Q: Which surface of the target does this nanobody cover? The target is the PAZ domain of rice argonaute 4B.

Target sequence: PVIDFLLANQKVDHPDRIDWQKAKRALKNLRIRTTPVNSEFKIIGLSDRNCNEQMFSLRQRNGNNGDVDEVEVTVYDYFVKNKGIELRYSGNLPCINVGKPKRPTYFPIELCSLIP

Starting nanobody: QVQLVESGGGLVQAGGSLRLSCAASGRTFSGWDMGWFRRAPGKEREFVATIIAWGGSTFYTDSVKGRFTISRDHAKNTVSLQMNSLRPEDTAVYYCAAMAFLENNPEGIVHIYWGQGTRVTVSA

This is the structural model for those sequences.
């Protein structure tokens, strides 16, 4: 798990003690595998806000007629409320960014494991 | 035209069973997560069950664990929800959803397609 790597790398025992600027540099360009989908990505950075606060746009098409709603949701709510995935600790931590510089794609850190 | 069409809803006695089905058409959803949500009268739509696009991992809201089973047939582009041991509090309109996985979303905008819903009434 990425969190275990960071704790060991910085020799701290709790996520609250992680220096996220150092973490961003240590993680950049490393590869991860996400759970439960097992997709592989390269880390480009971290989100500016914690998963509880990091927003992105969700487009919804209601019914079969193509009506489109666009709402801002947090990364946390998307994974928990829409995908039903339980997050035990990463809501209060930055998200892993695996997208492009102008098109971020965020994952909660607890769903990410490093690939050697 | 993308369509998600639910079927299998109806009236059932408490303790009974129903099987909901959702037929998806108009595009491939093999790389998408599929799920069921429900809206009880006077409440917001809530998560019921999800089946992940790859590997078939499933997740359920606590109140339905052990009673509901989600399954998926990629070849038929369908998702089903087997509902056993039904209770009056399961009464709701049930919606099928197709939810983009983030890697299929190059603009950073996540898409959800919703069905029209099928009504389930569980009488005491």
């Amino acid at each position: 798990p990425v969190i275990d790597f960071l704790l060991a790398n910085q020799k701290v025992d709790h996520p609250d003690r992680i220096d996220w600027q150092k973490a961003k540099r240590a993680l950049k360009n490393l590869r991860i595998r996400t759970t439960p989908v097992n997709s592989e990505f390269k880390i480009i950075g971290l989100s500016d806000r914690n998963c509880n606060e990091q927003m992105f746009s969700l487009r919804q098409r209601n019914g079969n007629n193509g009506d489109v709603d666009e709402v801002e949701v947090t990364v946390y709510d998307y994974f928990v409320k829409n995908k039903g995935i339980e997050l035990r600790y990463s809501g209060n931590l930055p998200c892993i960014n695996v997208g492009k510089p102008k098109r971020p794609t965020y994952f909660p850190i607890e769903l990410c494991s490093l690939i050697p | 035209q993308v369509q998600l069409v639910e079927s299998g809803g109806g009236l059932v006695q408490a303790g009974g069973s129903l099987r909901l089905s959702c037929a998806a058409s108009g595009r491939t959803f093999s790389g998408w997560d599929m799920g069921w949500f429900r809206r009880a009268p006077g409440k917001e739509r809530e998560f019921v069950a999800t089946i992940i696009a790859w590997g078939g991992s499933t997740f359920y809201t606590d109140s339905v664990k052990g009673r509901f089973t989600i399954s998926r047939d990629h070849a038929k582009n369908t998702v089903s929800l087997q509902m056993n041991s039904l209770r009056p509090e399961d009464t709701a309109v049930y919606y099928c959803a197709a939810m983009a996985f983030l890697e299929n979303n190059p603009e950073g905008i996540v898409h959800i397609y919703w069905g029209q819903g099928t009504r389930v009434t569980v009488s005491a």

A: It covers the target's strand from Phe56 to Asn62, the helix from Tyr78 to Lys83, and nearby loops. CDR3 and the framework after it pair with that strand through backbone hydrogen bonds. All structures and outcomes here are computed predictions, not assay results. Numbering is sequential along each chain, with no antibody scheme.

Q: Each mutant is compared with the parent, the best binder so far. Would you expect p.Glu103Lys, p.Ile109Tyr and p.Val110Tyr to help it engage the target?

A: No, they should greatly hinder engagement. In the parent, Glu103 hydrogen-bonds to target Ser39, Ile109 rests on target Arg59, and Val110 sits against target Phe56, Leu58 and Tyr78. Tyrosine may be too bulky for valine's site, but the mutant has no reliable pose, and no single edit can be blamed.

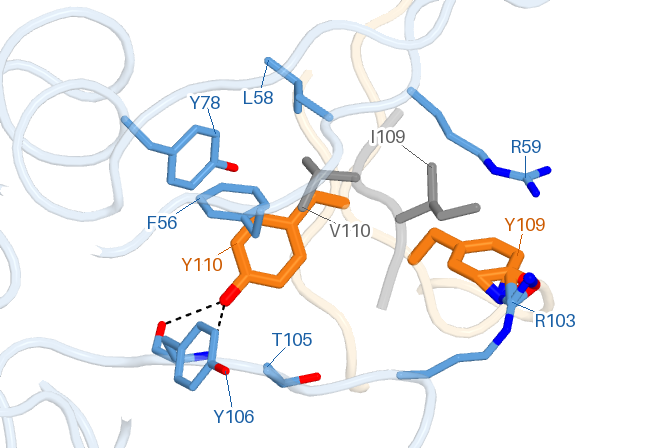
Edits p.Val110Tyr and p.Ile109Tyr near target Phe56, Leu58, Arg59 and Tyr78, with old side chains gray, new ones orange and target residues blue. Here and below, any dashes link polar atoms that lie close in one sampled model; the text counts only contacts that most of the models share.

Q: Tell me whether the p.Leu102Met mutant gains or loses affinity.

A: It loses a great deal of predicted affinity. The parent's Leu102, in CDR3, leans on target Thr105. With the longer, more flexible methionine, the binder cannot be placed confidently, so contacts don't explain the loss.

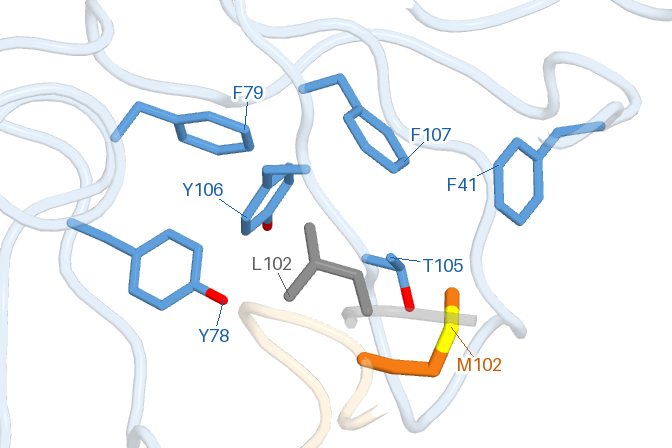
Edit p.Leu102Met near target Phe41, Tyr78, Thr105 and Phe107.

Q: Do p.Trp54Glu, p.Glu103Asn and p.His111Trp impair binding?

A: Yes, modelled binding is severely impaired. The parent's Trp54, in CDR2, only grazes target Val37, while its Glu103 bonds to target Ser39 and its His111 lies against target Arg59. The mutant's pose is too uncertain to show which change matters.

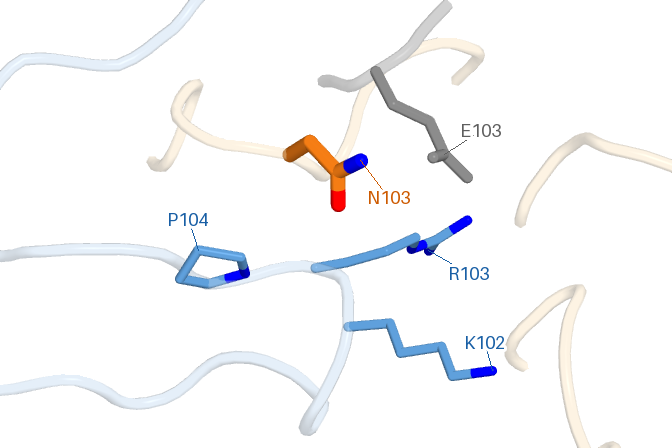
Edit p.Glu103Asn with target Lys102, Arg103 and Pro104, the parent overlaid on the new pose.

Q: Is binding preserved with p.Val110Asp and p.His111Val?

A: No, it's predicted to fall sharply, and no dependable pose emerges. Both binder positions lie along the target strand. Aspartate would put a charge on the hydrophobic patch that binder Val110 covers, a plausible cost, though replacing the histidine beside target Arg59 may also contribute.

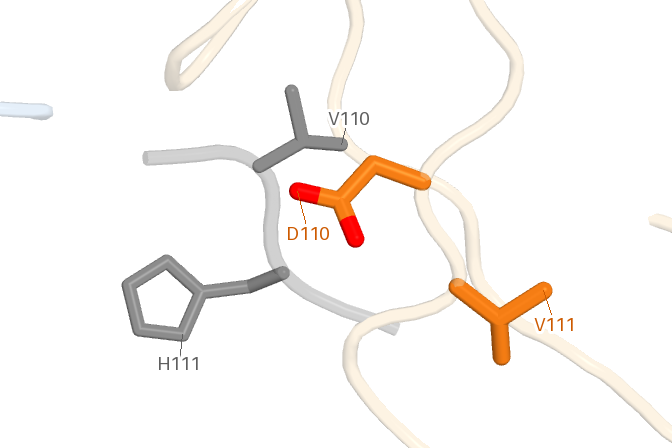
Edits p.Val110Asp and p.His111Val, with the parent overlaid on the new pose.

Q: Does p.His111Glu help or hurt?

A: It probably hurts predicted binding. The binder trades histidine's packing against target Arg59 for a salt bridge to target Arg61. The pose also changes, so the bridge is not simply an addition to the old interface.

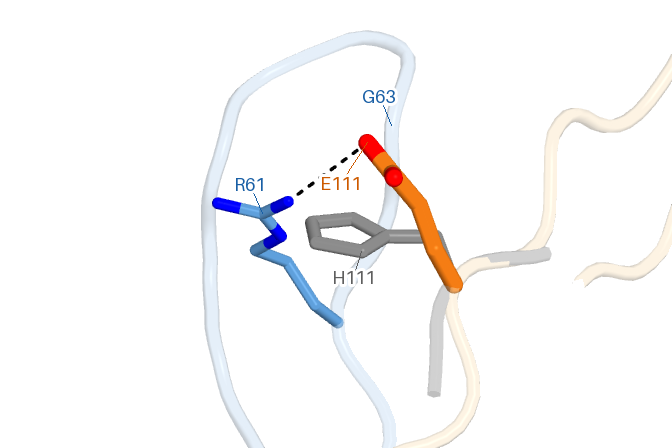
Edit p.His111Glu with target Arg61 and Gly63, the parent overlaid on the new pose.

Q: Estimate whether p.Met99Asp improves, impairs or maintains binding.

A: It likely improves modelled binding, and this mutant becomes the parent. In CDR3, Met99 rests against target Asn82. Aspartate instead hydrogen-bonds to target Tyr78 and forms a salt bridge with target Lys83. A short acid seems to suit that hydroxyl and positive charge, even though binder Thr50 loses its hold on the same lysine.

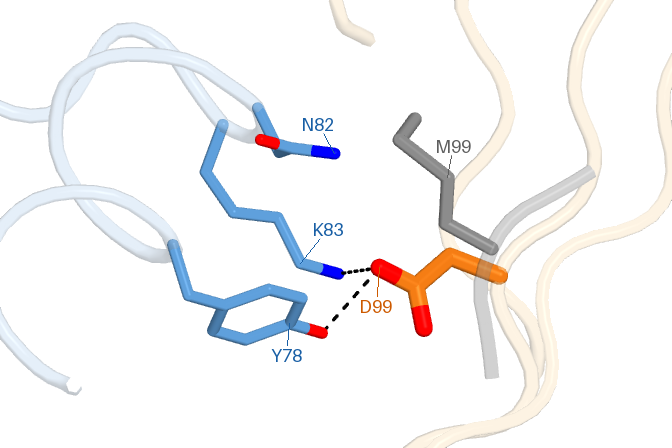
Edit p.Met99Asp beside target Tyr78, Asn82 and Lys83.

Q: Would you expect p.Glu107Gln and p.His111Lys to help?

A: No, they should hinder engagement badly. Binder Glu107 brushes target Arg103, and binder His111 contacts target Arg59. Removing an acid and adding a base near these arginines could cause repulsion, but there is no trustworthy pose to confirm it.

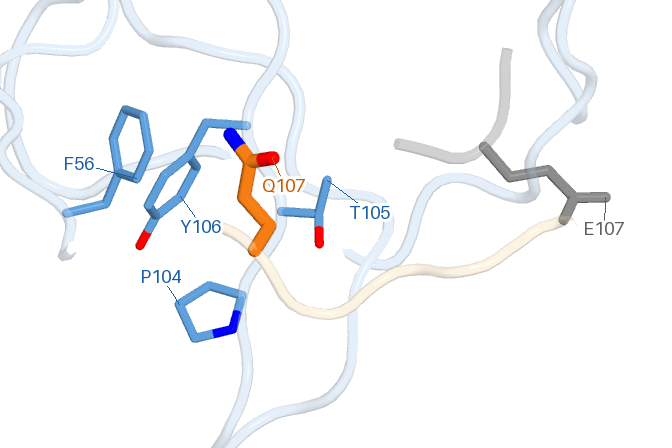
Edit p.Glu107Gln with target Phe56, Pro104, Thr105 and Tyr106, the parent overlaid on the new pose.

Q: Does the p.Ser57Leu mutant gain or lose affinity?

A: It loses predicted affinity. Either side chain at this CDR2 position only skims target Pro36, so local contacts offer no explanation. Elsewhere, binder Gln3 and Leu4 let go of target Asn64, which may contribute.

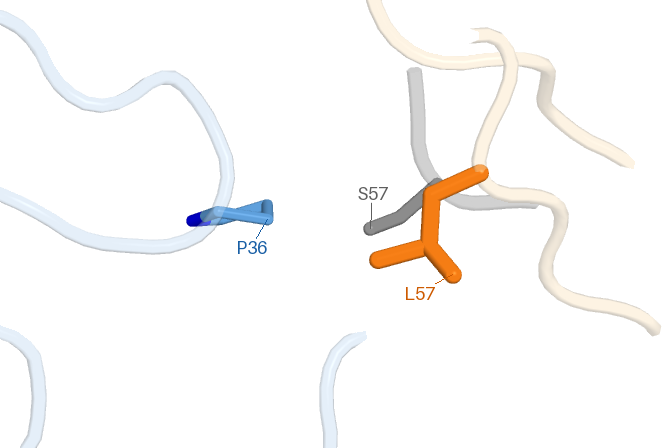
Edit p.Ser57Leu beside target Pro36.

Q: Do p.Phe101Gly and p.Leu102Met impair binding?

A: No, they greatly improve computed binding, and both carry forward. In the parent, Phe101 covers target Tyr78, Thr105 and Phe107, while Leu102 meets target Phe41 and Phe107. Now binder Met102 takes over phenylalanine's partners and also reaches target Phe56, Phe79 and Tyr106. Binder Glu103 gains a hydrogen bond to target Thr34.

Glycine may make room for flexible methionine to settle among the aromatic rings. That would fit methionine's poor showing beside binder Phe101 earlier, although that mutant also lacks Asp99, and glycine is not tested alone.

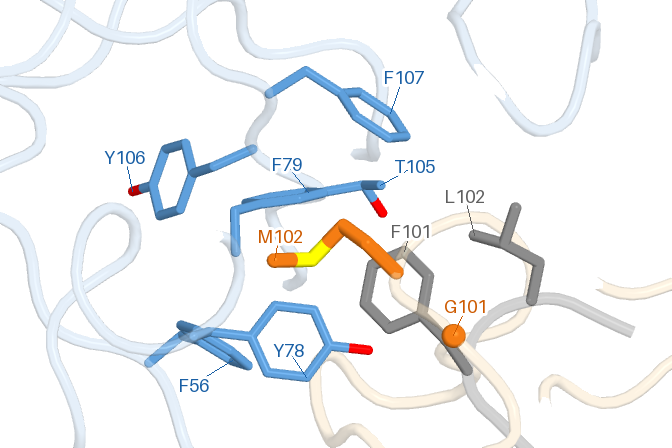
Edits p.Leu102Met and p.Phe101Gly with target Phe56, Tyr78, Phe79 and Phe107, the parent overlaid on the new pose.

Q: Is binding preserved with p.Ser57Met and p.Tyr113Asp?

A: Not quite; predicted binding is slightly reduced. Binder position 57 still hardly reaches target Pro36. Binder Asp113 replaces tyrosine's packing against target Arg61 with a salt bridge, which may not repay the lost ring contact, though the two edits aren't separated.

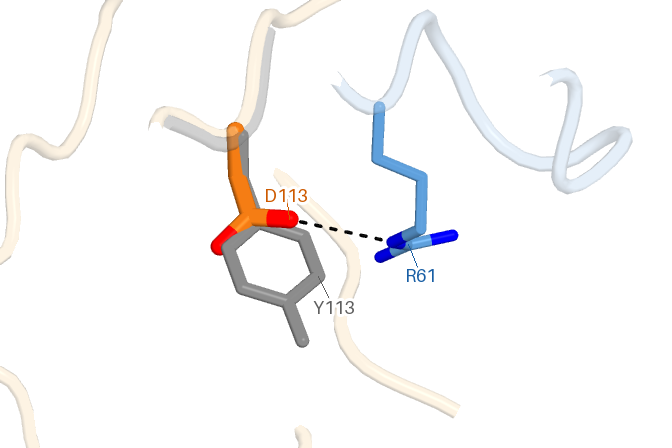
Edit p.Tyr113Asp beside target Arg61.

Q: Does p.Glu103Gly help or hurt?

A: Neither; expected binding is about the same, and the parent stays. The binder gives up its hydrogen bond to target Thr34 and close packing with target Val37, Ser39, Phe41 and Phe107. New contacts may compensate, including a bond from binder Asn105 to the backbone of target Pro104.

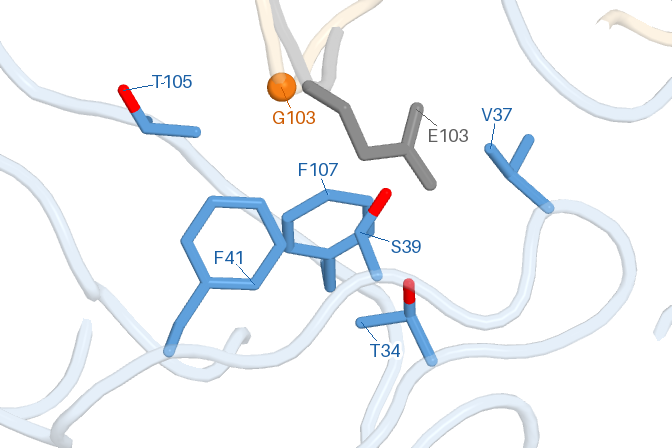
Edit p.Glu103Gly near target Thr34, Val37, Ser39, Phe41 and Phe107.

Q: Estimate the effect of p.Ser57Arg, p.Met102Thr and p.Asn105Asp.

A: They likely impair modelled binding. Binder Thr102 keeps only target Thr105 among methionine's partners, and seems too short and polar to fill the aromatic pocket. Binder Asp105 loses asparagine's hydrogen bond to that same threonine, while binder Arg57 stays at the fringe, near target Thr35 and Pro36. The vacated pocket is a plausible cause, but none of these edits is isolated.

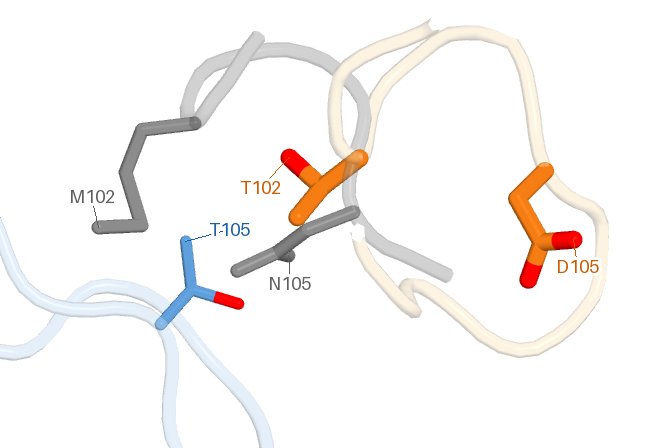
Edits p.Met102Thr and p.Asn105Asp with target Thr105, the parent overlaid on the new pose.

Q: Would you expect p.Trp54Ser, p.Asn105Ser and p.Glu107Gly to help?

A: Yes, they should help predicted binding slightly, and all three join the parent. Binder Trp54 has no stable contact, whereas serine hydrogen-bonds to the backbone of target Val37. Binder Ser105 loses asparagine's bond to target Thr105, and binder position 107 stays marginal to target Arg103. The new bond may help, but the credit belongs to the group.

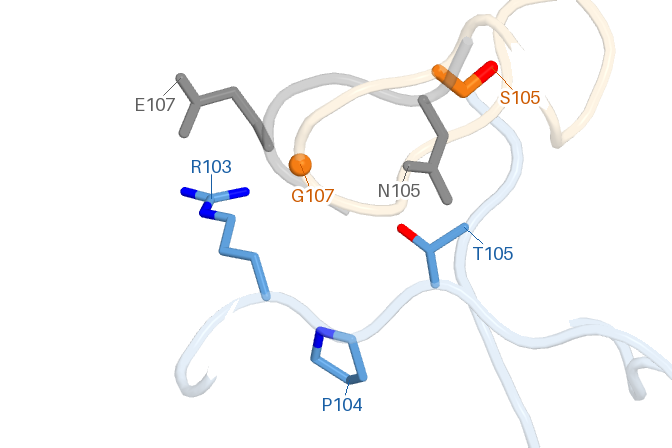
Edits p.Asn105Ser and p.Glu107Gly near target Arg103, Pro104 and Thr105.

Q: Tell me whether the mutant with p.Glu103Gly, p.Val110Ile and p.His111Glu gains or loses affinity.

A: It loses predicted affinity. Binder Gly103 again gives up the bond to target Thr34. Binder Ile110 covers the same patch as valine but loses a backbone bond to target Ser57, and binder Glu111 adds a salt bridge to target Arg59. Since glycine alone is neutral in an earlier parent, the strand edits are the likelier cause.

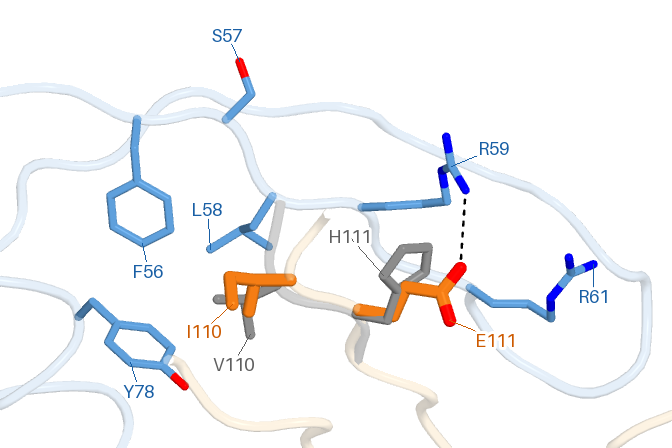
Edits p.Val110Ile and p.His111Glu near target Phe56, Ser57, Leu58, Arg59 and Tyr78.

Q: Which design ranks highest overall?

A: The one carrying p.Trp54Ser, p.Met99Asp, p.Phe101Gly, p.Leu102Met, p.Asn105Ser and p.Glu107Gly. Its predicted binding is far better than the starting nanobody's, and its interface is modelled with confidence.

Final nanobody: QVQLVESGGGLVQAGGSLRLSCAASGRTFSGWDMGWFRRAPGKEREFVATIIASGGSTFYTDSVKGRFTISRDHAKNTVSLQMNSLRPEDTAVYYCAADAGMENSPGGIVHIYWGQGTRVTVSA

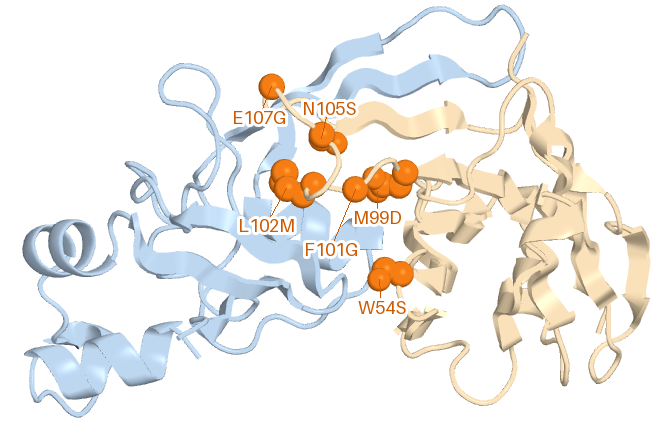
The whole final complex, with the target pale blue, the binder pale orange and side chains that differ from the start as orange spheres.

Q: What does this target want from a binder?

A: The predictions favor backbone pairing with the target strand through binder Val110, Ile112 and Trp114, with a compact hydrophobic side chain at 110 and the rings of binder His111 and Tyr113 against the target's arginines. They favor a short acid at binder 99, joining binder Asp33 at target Lys83, and methionine at binder 102 in the aromatic pocket, accompanied by glycine at 101. Small residues at binder 54, 105 and 107 together add a little, while binder Glu103 appears dispensable despite its contacts.

They disfavor the mutants with bulk or charge at binder 110, a replacement for His111, threonine at 102 or a larger residue at 57, though most of those edits come in groups. No mutant that adds a salt bridge to target Arg59 or Arg61 improves predicted binding.